Biochemist: The target is an archaeal histidine phosphatase family protein: MKVILVRHGETEENSAGIFQGHIHGKLTEQGIDQARKAALRLKNEKIDAIFSSDLARAADTAKEIRHYHRDVPLILTESLREFSMGILTGKKKSEIGPIDWKNKRPEGVESEEQAKKRLRGFIDETYKKYPKSTVVFVSHGGAGRQMLALVQGKRLEEMPELGNASISIFEITEDKKHRIHMINNTGHLR

The starting minibinder is: MTEEEYREAFEERIKKMSKEEALEKLRTLLSLSQLGKEGKYRIVEAAELRAKVFKELIEELES

Predicted complex (target, then binder):
Amino acid sequence: MKVILVRHGETEENSAGIFQGHIHGKLTEQGIDQARKAALRLKNEKIDAIFSSDLARAADTAKEIRHYHRDVPLILTESLREFSMGILTGKKKSEIGPIDWKNKRPEGVESEEQAKKRLRGFIDETYKKYPKSTVVFVSHGGAGRQMLALVQGKRLEEMPELGNASISIFEITEDKKHRIHMINNTGHLR
Amino acid sequence: MTEEEYREAFEERIKKMSKEEALEKLRTLLSLSQLGKEGKYRIVEAAELRAKVFKELIEELES
């Protein structure tokens, strides 16, 4: 299975430095332009399905990509959501001191192990159903980074942060010798 | 999308597919149409109409 992973376009919360988590969010004018540029970059790709986080910032990005693939199904799922940010949701990062994610994780914040379990489960289930397909995953910075970490067999902190509307491409194989073709590519945004 | 819009989208692509590729795509479309029954997925458009049209086009090529 070939996976084209796209992080959603810029949101107002990104610009404001706000923890988003499960907020639906809203693409900025720049975020919409980024999504359209990602859609143009993918217009000639063979795509069999578009899976997206059901959060509006991701779903709206996926709809732009689908503009050039109107016969391709768009499937919304909670499995592609960003990390839950719990009690941090909607707070400015600049107003919150350093967070000890390992020893003092704030209430309701999703752990790396919780995110790893749901994202691995989604990847494995999708591969089982669509092993010969090319699929788009529209997701988020944290969740996308975690998926790339899983595919490479690395820890989350070893992976680069993903740019808004970045494209990463990898293959899931039966022998689990997964291939990375591209990580965090933003060349279409220039 | 209407049934006619799906037919226009698929017709030229099916002619470029091998029989094996077309059957694999049909299997994929039928599988995707069932995802909405699992409760954890929400399909934005009617996957059943898409699968129906693609199946009909395959059958026309075999006639």

Structural biologist: All the structures and binding outcomes here come from computation, not from measurement.

Biochemist: The first mutant changes the binder's Met1 to Tyr and Arg13 to Val. Met1 rests against target Arg70, and Arg13 forms a salt bridge with target Asp71. Do these swaps reduce affinity?

Structural biologist: No, predicted affinity seems steady, and the parent sequence stays. Tyr1 still meets Arg70, while Val13 loses the bridge. A new one between binder Glu24 and target Lys132 may compensate.

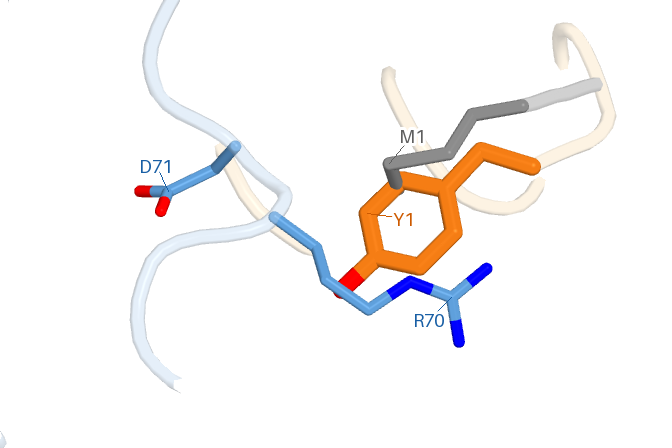
Met1 to Tyr near target Arg70 and Asp71, with the old side chain gray, the new one orange and target residues blue. Only one of the repeated predictions is pictured each time, with dashes for its possible hydrogen bonds; the text follows the consensus of the predictions, so the two can differ.

Biochemist: Thr28 and Ser31, in the binder's second helix, both touch target Tyr130, the serine with a hydrogen bond. Which way does affinity move with Thr28 to Phe and Ser31 to Met?

Structural biologist: Sharply downward, by prediction. The mutant has no reliable docked position, so I can only infer that these larger side chains crowd Tyr130.

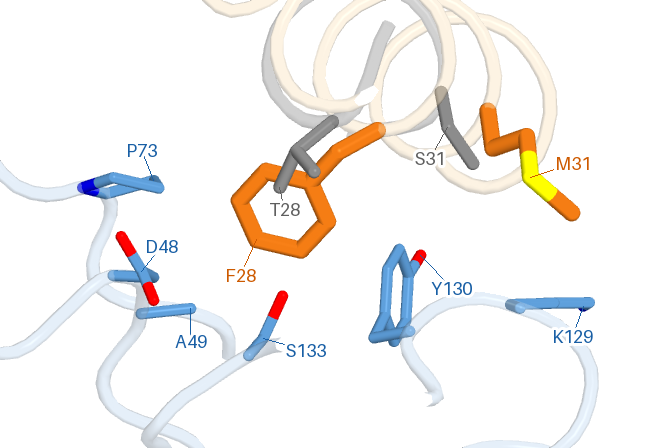
Thr28 to Phe and Ser31 to Met near target Lys129, Tyr130 and Ser133.

Biochemist: Binder Glu4 has no lasting target contact, while Leu32 in the second helix touches target Ala49 and Tyr130. Are Glu4 to Gln and Leu32 to Phe likely to hurt the interaction?

Structural biologist: No, they are predicted to help, and this becomes the parent sequence. Gln4 stays off the target. Phe32 keeps the leucine's partners and adds target Asp48, Phe51, Ile75, Ser133 and Val135. The ring probably fills this largely hydrophobic patch better, though neither swap is tried alone.

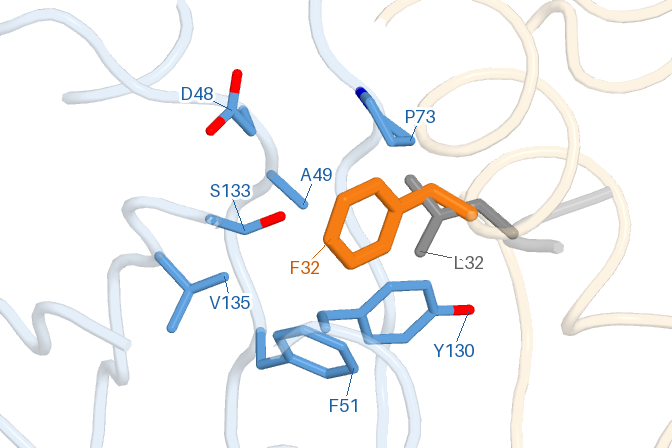
Leu32 to Phe among target Ala49, Phe51, Tyr130 and Val135.

Biochemist: Back at the binder pair touching target Tyr130, say whether Thr28 to Ala with Ser31 to Asp raises, lowers or preserves binding.

Structural biologist: It lowers predicted binding greatly. Ala28 only grazes target Tyr130 and Ser133, although Asp31 still hydrogen-bonds to Tyr130. Thinner packing, or the cost of partly burying a charge, could be responsible.

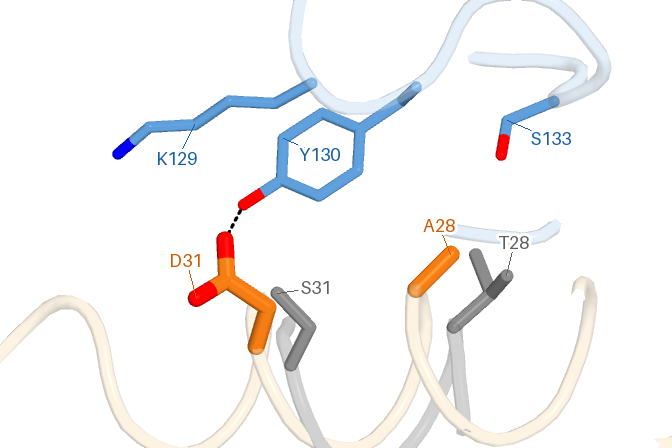
Thr28 to Ala and Ser31 to Asp beside target Tyr130 and Ser133.

Biochemist: In the binder's long loop, Lys40 forms a salt bridge with target Glu125, and Arg42 lies against target Leu76, backbone hydrogen-bonded to backbone. Do Lys40 to His and Arg42 to Trp reduce affinity?

Structural biologist: Yes, predicted affinity falls steeply, and no dependable complex emerges. Mostly neutral histidine is a poor partner for glutamate, and bulky tryptophan might disturb the backbone pairing.

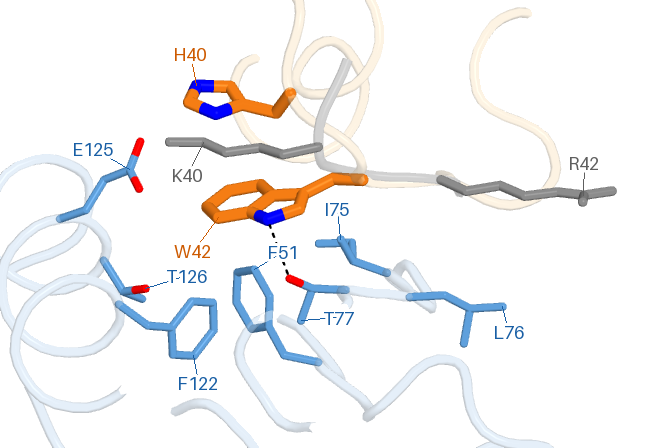
Lys40 to His and Arg42 to Trp near target Leu76, Thr77 and Glu125.

Biochemist: Binder Lys19 and Gly39 make no regular target contact. Val44, in the long loop, touches target Leu74 and Leu76 and shares a backbone hydrogen bond with Leu74. Where does affinity go with Lys19 to Arg, Gly39 to Pro and Val44 to Pro?

Structural biologist: Upward in the prediction, so all three enter the parent sequence. Arg19 and Pro39 stay clear of the target. Pro44, lacking an amide hydrogen, gives up the bond but still touches both leucines, and binder Lys40 gains a backbone hydrogen bond to target Thr77. The prolines may stiffen the loop in a suitable shape.

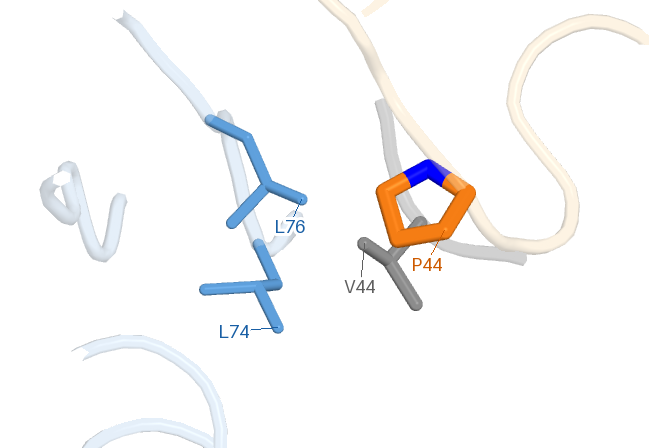
Val44 to Pro beside target Leu74 and Leu76.

Biochemist: In this parent, Thr28 still touches target Tyr130, and Ser31 now has a backbone hydrogen bond to it as well. Are Thr28 to Ala and Ser31 to Asp likely to hurt here?

Structural biologist: Yes, the predicted loss is again large. Ala28 makes only glancing contact, and Asp31 keeps a hydrogen bond to Tyr130 but not the backbone one. The altered loop evidently cannot make up for a poorer fit here.

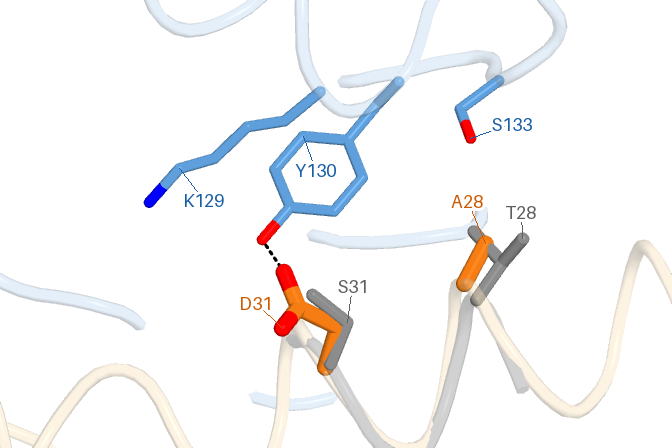
Thr28 to Ala and Ser31 to Asp near target Lys129, Tyr130 and Ser133.

Biochemist: Phe10, in the binder's first helix, touches target Asp71. Loop residue Glu38 pairs with target Lys129 but sits near the like-charged target Glu125. Do Phe10 to Met and Glu38 to Ala raise, lower or preserve binding?

Structural biologist: They lower it in the model. Neither new residue holds on to the target, and binder Leu35 slips off target Ile75. The lost contacts presumably outweigh any relief from repulsion.

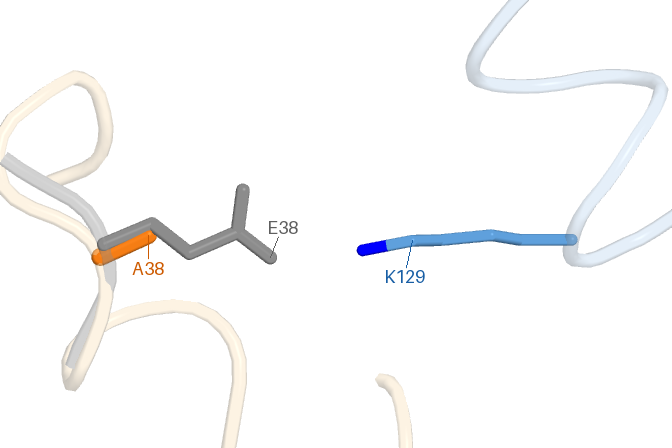
Glu38 to Ala near target Lys129.

Biochemist: Binder Met1 touches target Arg70, Phe10 touches target Asp71, and Ser31 hydrogen-bonds to target Tyr130. Do Met1 to Phe, Phe10 to Asn and Ser31 to Gln reduce affinity?

Structural biologist: Yes, computed affinity decreases. Phe1 reaches both Arg70 and Asp71, but Asn10 loses contact, and Gln31 touches Tyr130 without hydrogen bonding. Glutamine may be too long to reproduce the serine's geometry, though the effects can't be separated.

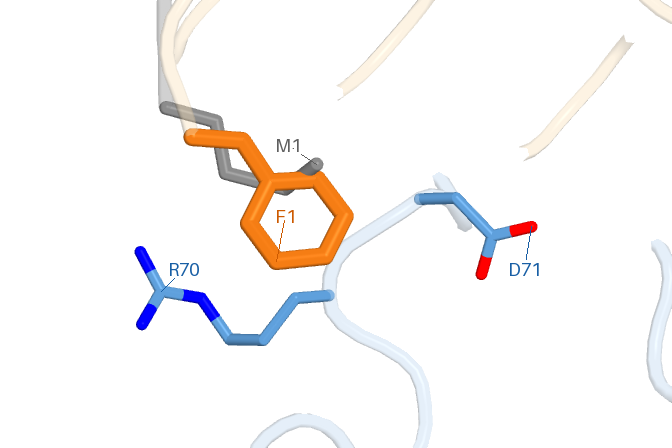
Met1 to Phe beside target Arg70 and Asp71.

Biochemist: Binder Arg13 now bridges target Asp48 and Asp71 and hydrogen-bonds to the backbone of target Ile47. Arg50, in the third helix, touches target Pro73 near the like-charged target Arg66. Which way does affinity move with Arg13 to Val and Arg50 to Val?

Structural biologist: Far downward, as modelled. Val13 merely touches Asp71, Val50 loses the target, and binder Tyr6, Glu24 and Thr28 also lose contacts. Val13 is tolerated in the first mutant, so either Arg13 matters more with its added partners or losing Arg50 is costly.

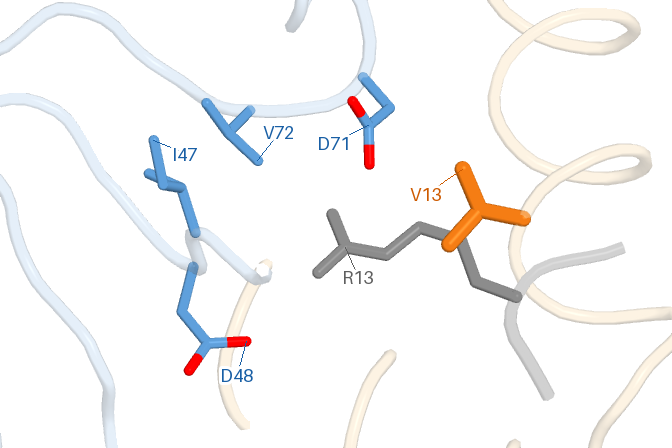
Arg13 to Val near target Ile47, Asp48 and Asp71.

Biochemist: Binder Glu24 pairs with target Lys132, and Phe32 fills the hydrophobic patch. Tyr41 lies against target Phe51, Ile75 and Thr77 and hydrogen-bonds to target Glu125. Are Glu24 to Lys, Phe32 to Val and Tyr41 to Pro likely to hurt?

Structural biologist: Yes, the predicted damage is severe, and the binder's placement becomes uncertain. Lys24 would face another positive charge, and removing both rings would probably hollow out the interface.

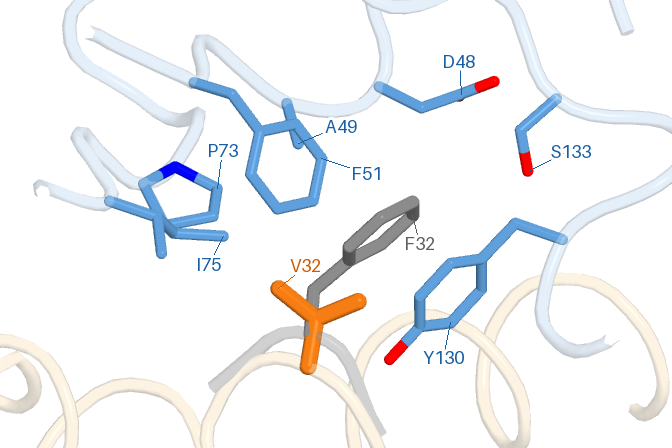
Phe32 to Val, overlaid on the parent's pose, near target Ala49, Phe51, Ile75 and Tyr130.

Biochemist: With binder Met1 against target Arg70 and Arg42 paired with target Leu76, do Met1 to Ala and Arg42 to Gly raise, lower or preserve binding?

Structural biologist: They lower predicted binding heavily, leaving no trustworthy arrangement. Glycine can still form backbone hydrogen bonds, but it offers Leu76 no side chain and may loosen the loop. Shortening Met1 could contribute too.

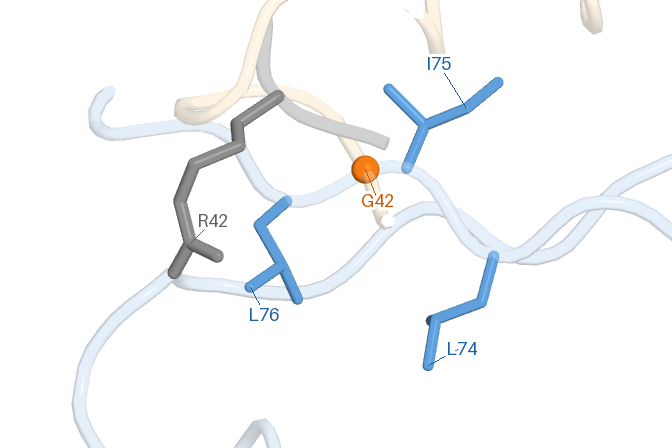
Arg42 to Gly beside target Leu74, Ile75 and Leu76.

Biochemist: Neither Lys16, just before the binder's second helix, nor Phe54, in the third, keeps contact with the target. Do Lys16 to Ser and Phe54 to Leu reduce affinity?

Structural biologist: No, predicted affinity rises substantially, making this the parent sequence. Both new residues stay off the target. Binder Met1 and Ala9 now touch target Asp71, and binder Arg50 no longer crowds target Arg66. These small shifts don't readily explain the gain; perhaps the binder's own helices settle better.

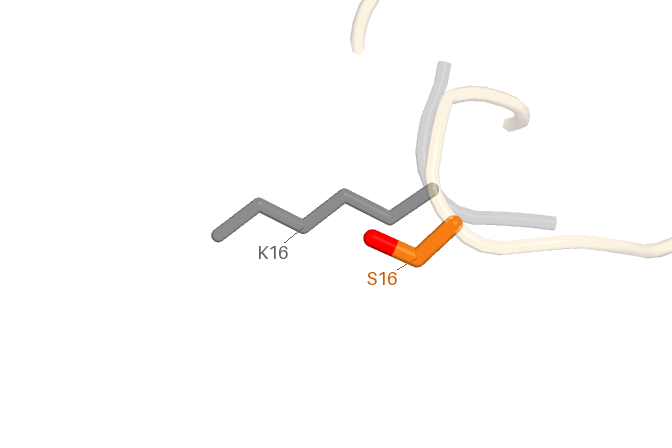
Lys16 to Ser, with no target residue near enough to show.

Biochemist: Binder Phe10 now just brushes target Asp71, Arg13 holds target Ile47, Asp48 and Asp71, and Glu24 pairs with target Lys132. Where does affinity go with Phe10 to Trp, Arg13 to Ser and Glu24 to Thr?

Structural biologist: Steeply down in the prediction, with no convincing bound structure. Neither serine nor threonine can form a salt bridge, which is a plausible cause, and tryptophan's bulk may add strain.

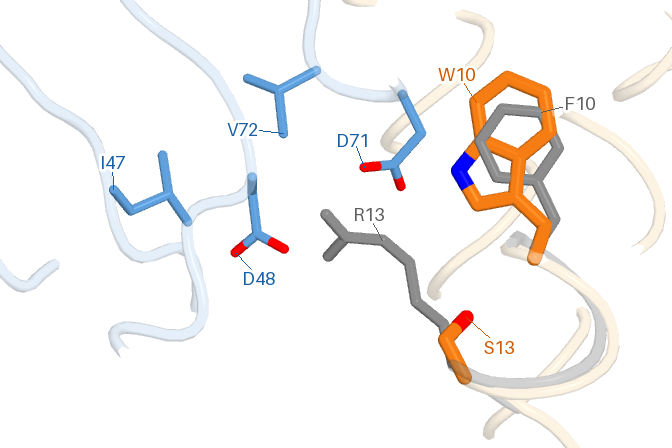
Phe10 to Trp and Arg13 to Ser, overlaid on the parent's pose, near target Ile47, Asp48 and Asp71.

Biochemist: Binder Met1 touches target Arg70 and Asp71, Leu35 touches target Phe51, Ile75 and Tyr130, and Lys40 bonds to target Thr77 and Glu125. Are Met1 to Ser, Leu35 to Phe and Lys40 to Leu likely to hurt?

Structural biologist: Yes, considerably, according to the model. Ser1 loses contact, and Leu40 trades its polar bonds for contact with target Leu76. Phe35 additionally reaches target Phe122 and Lys129, but binder Ser31 and Phe32 lose some packing. The larger ring may displace its neighbors, and the missing charge probably costs too.

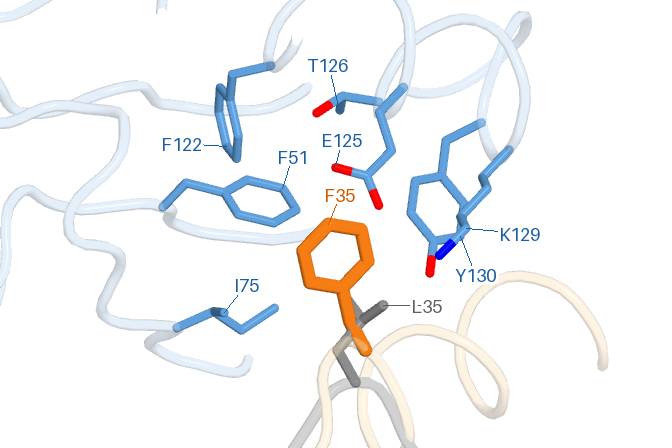
Leu35 to Phe among target Phe51, Ile75, Phe122, Lys129 and Tyr130.

Biochemist: Binder Glu38 pairs with target Lys129, and Lys40 with target Glu125. Do Glu38 to Val and Lys40 to Arg raise, lower or preserve binding?

Structural biologist: They roughly preserve predicted binding, so the parent sequence stays. Val38 loses contact. Arg40 keeps the Glu125 bridge, but drops the backbone bond to target Thr77 and approaches the like-charged Lys129. Binder Tyr41 gains target Phe122, and binder Glu45 hydrogen-bonds to target Leu74's backbone, perhaps offsetting the losses.

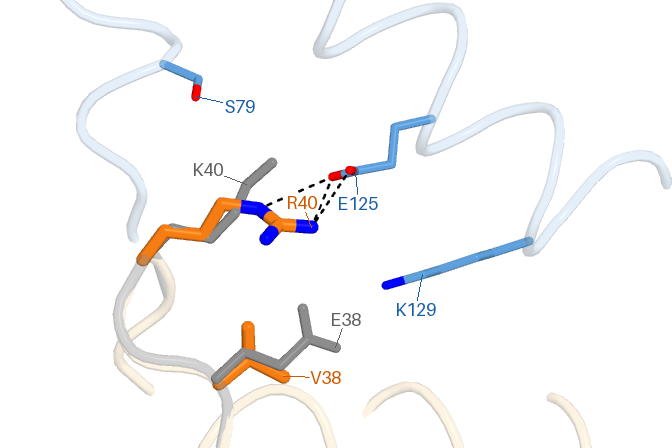
Glu38 to Val and Lys40 to Arg near target Glu125 and Lys129.

Biochemist: Which design is best overall?

Structural biologist: The one carrying Gln4, Ser16, Arg19, Phe32, Pro39, Pro44 and Leu54, predicted with a confident interface to bind far better than the start: MTEQEYREAFEERIKSMSREEALEKLRTLLSFSQLGKEPKYRIPEAAELRAKVLKELIEELES

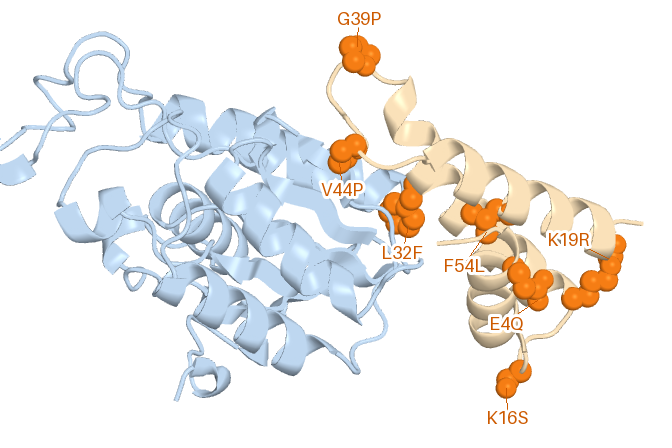
The final complex, with the target pale blue, the binder pale orange and the changed side chains as orange spheres.

Biochemist: What does this target want from a binder?

Structural biologist: The predictions favor a hydrophobic center, with binder Phe32, Leu35 and Tyr41 covering target Phe51 and Ile75, and small, neutral, polar Thr28 and Ser31 against target Tyr130. The binder's loop should follow the target's Leu74 to Thr77 strand, with Arg42 pairing backbones and prolines accepted at 39 and 44.

Around that center they favor complementary charges: binder Arg13 for target Asp48 and Asp71, Glu24 for target Lys132, and lysine or arginine at 40 for target Glu125. Binder Glu38 seems more negotiable, and positions away from the interface, such as 16 and 54, deserve attention.

They disfavor bulk at binder positions 28 and 31, removing the central rings, glycine or tryptophan at 42, and stripping several polar contacts at once. Because the swaps come in groups, each single-position preference remains an inference.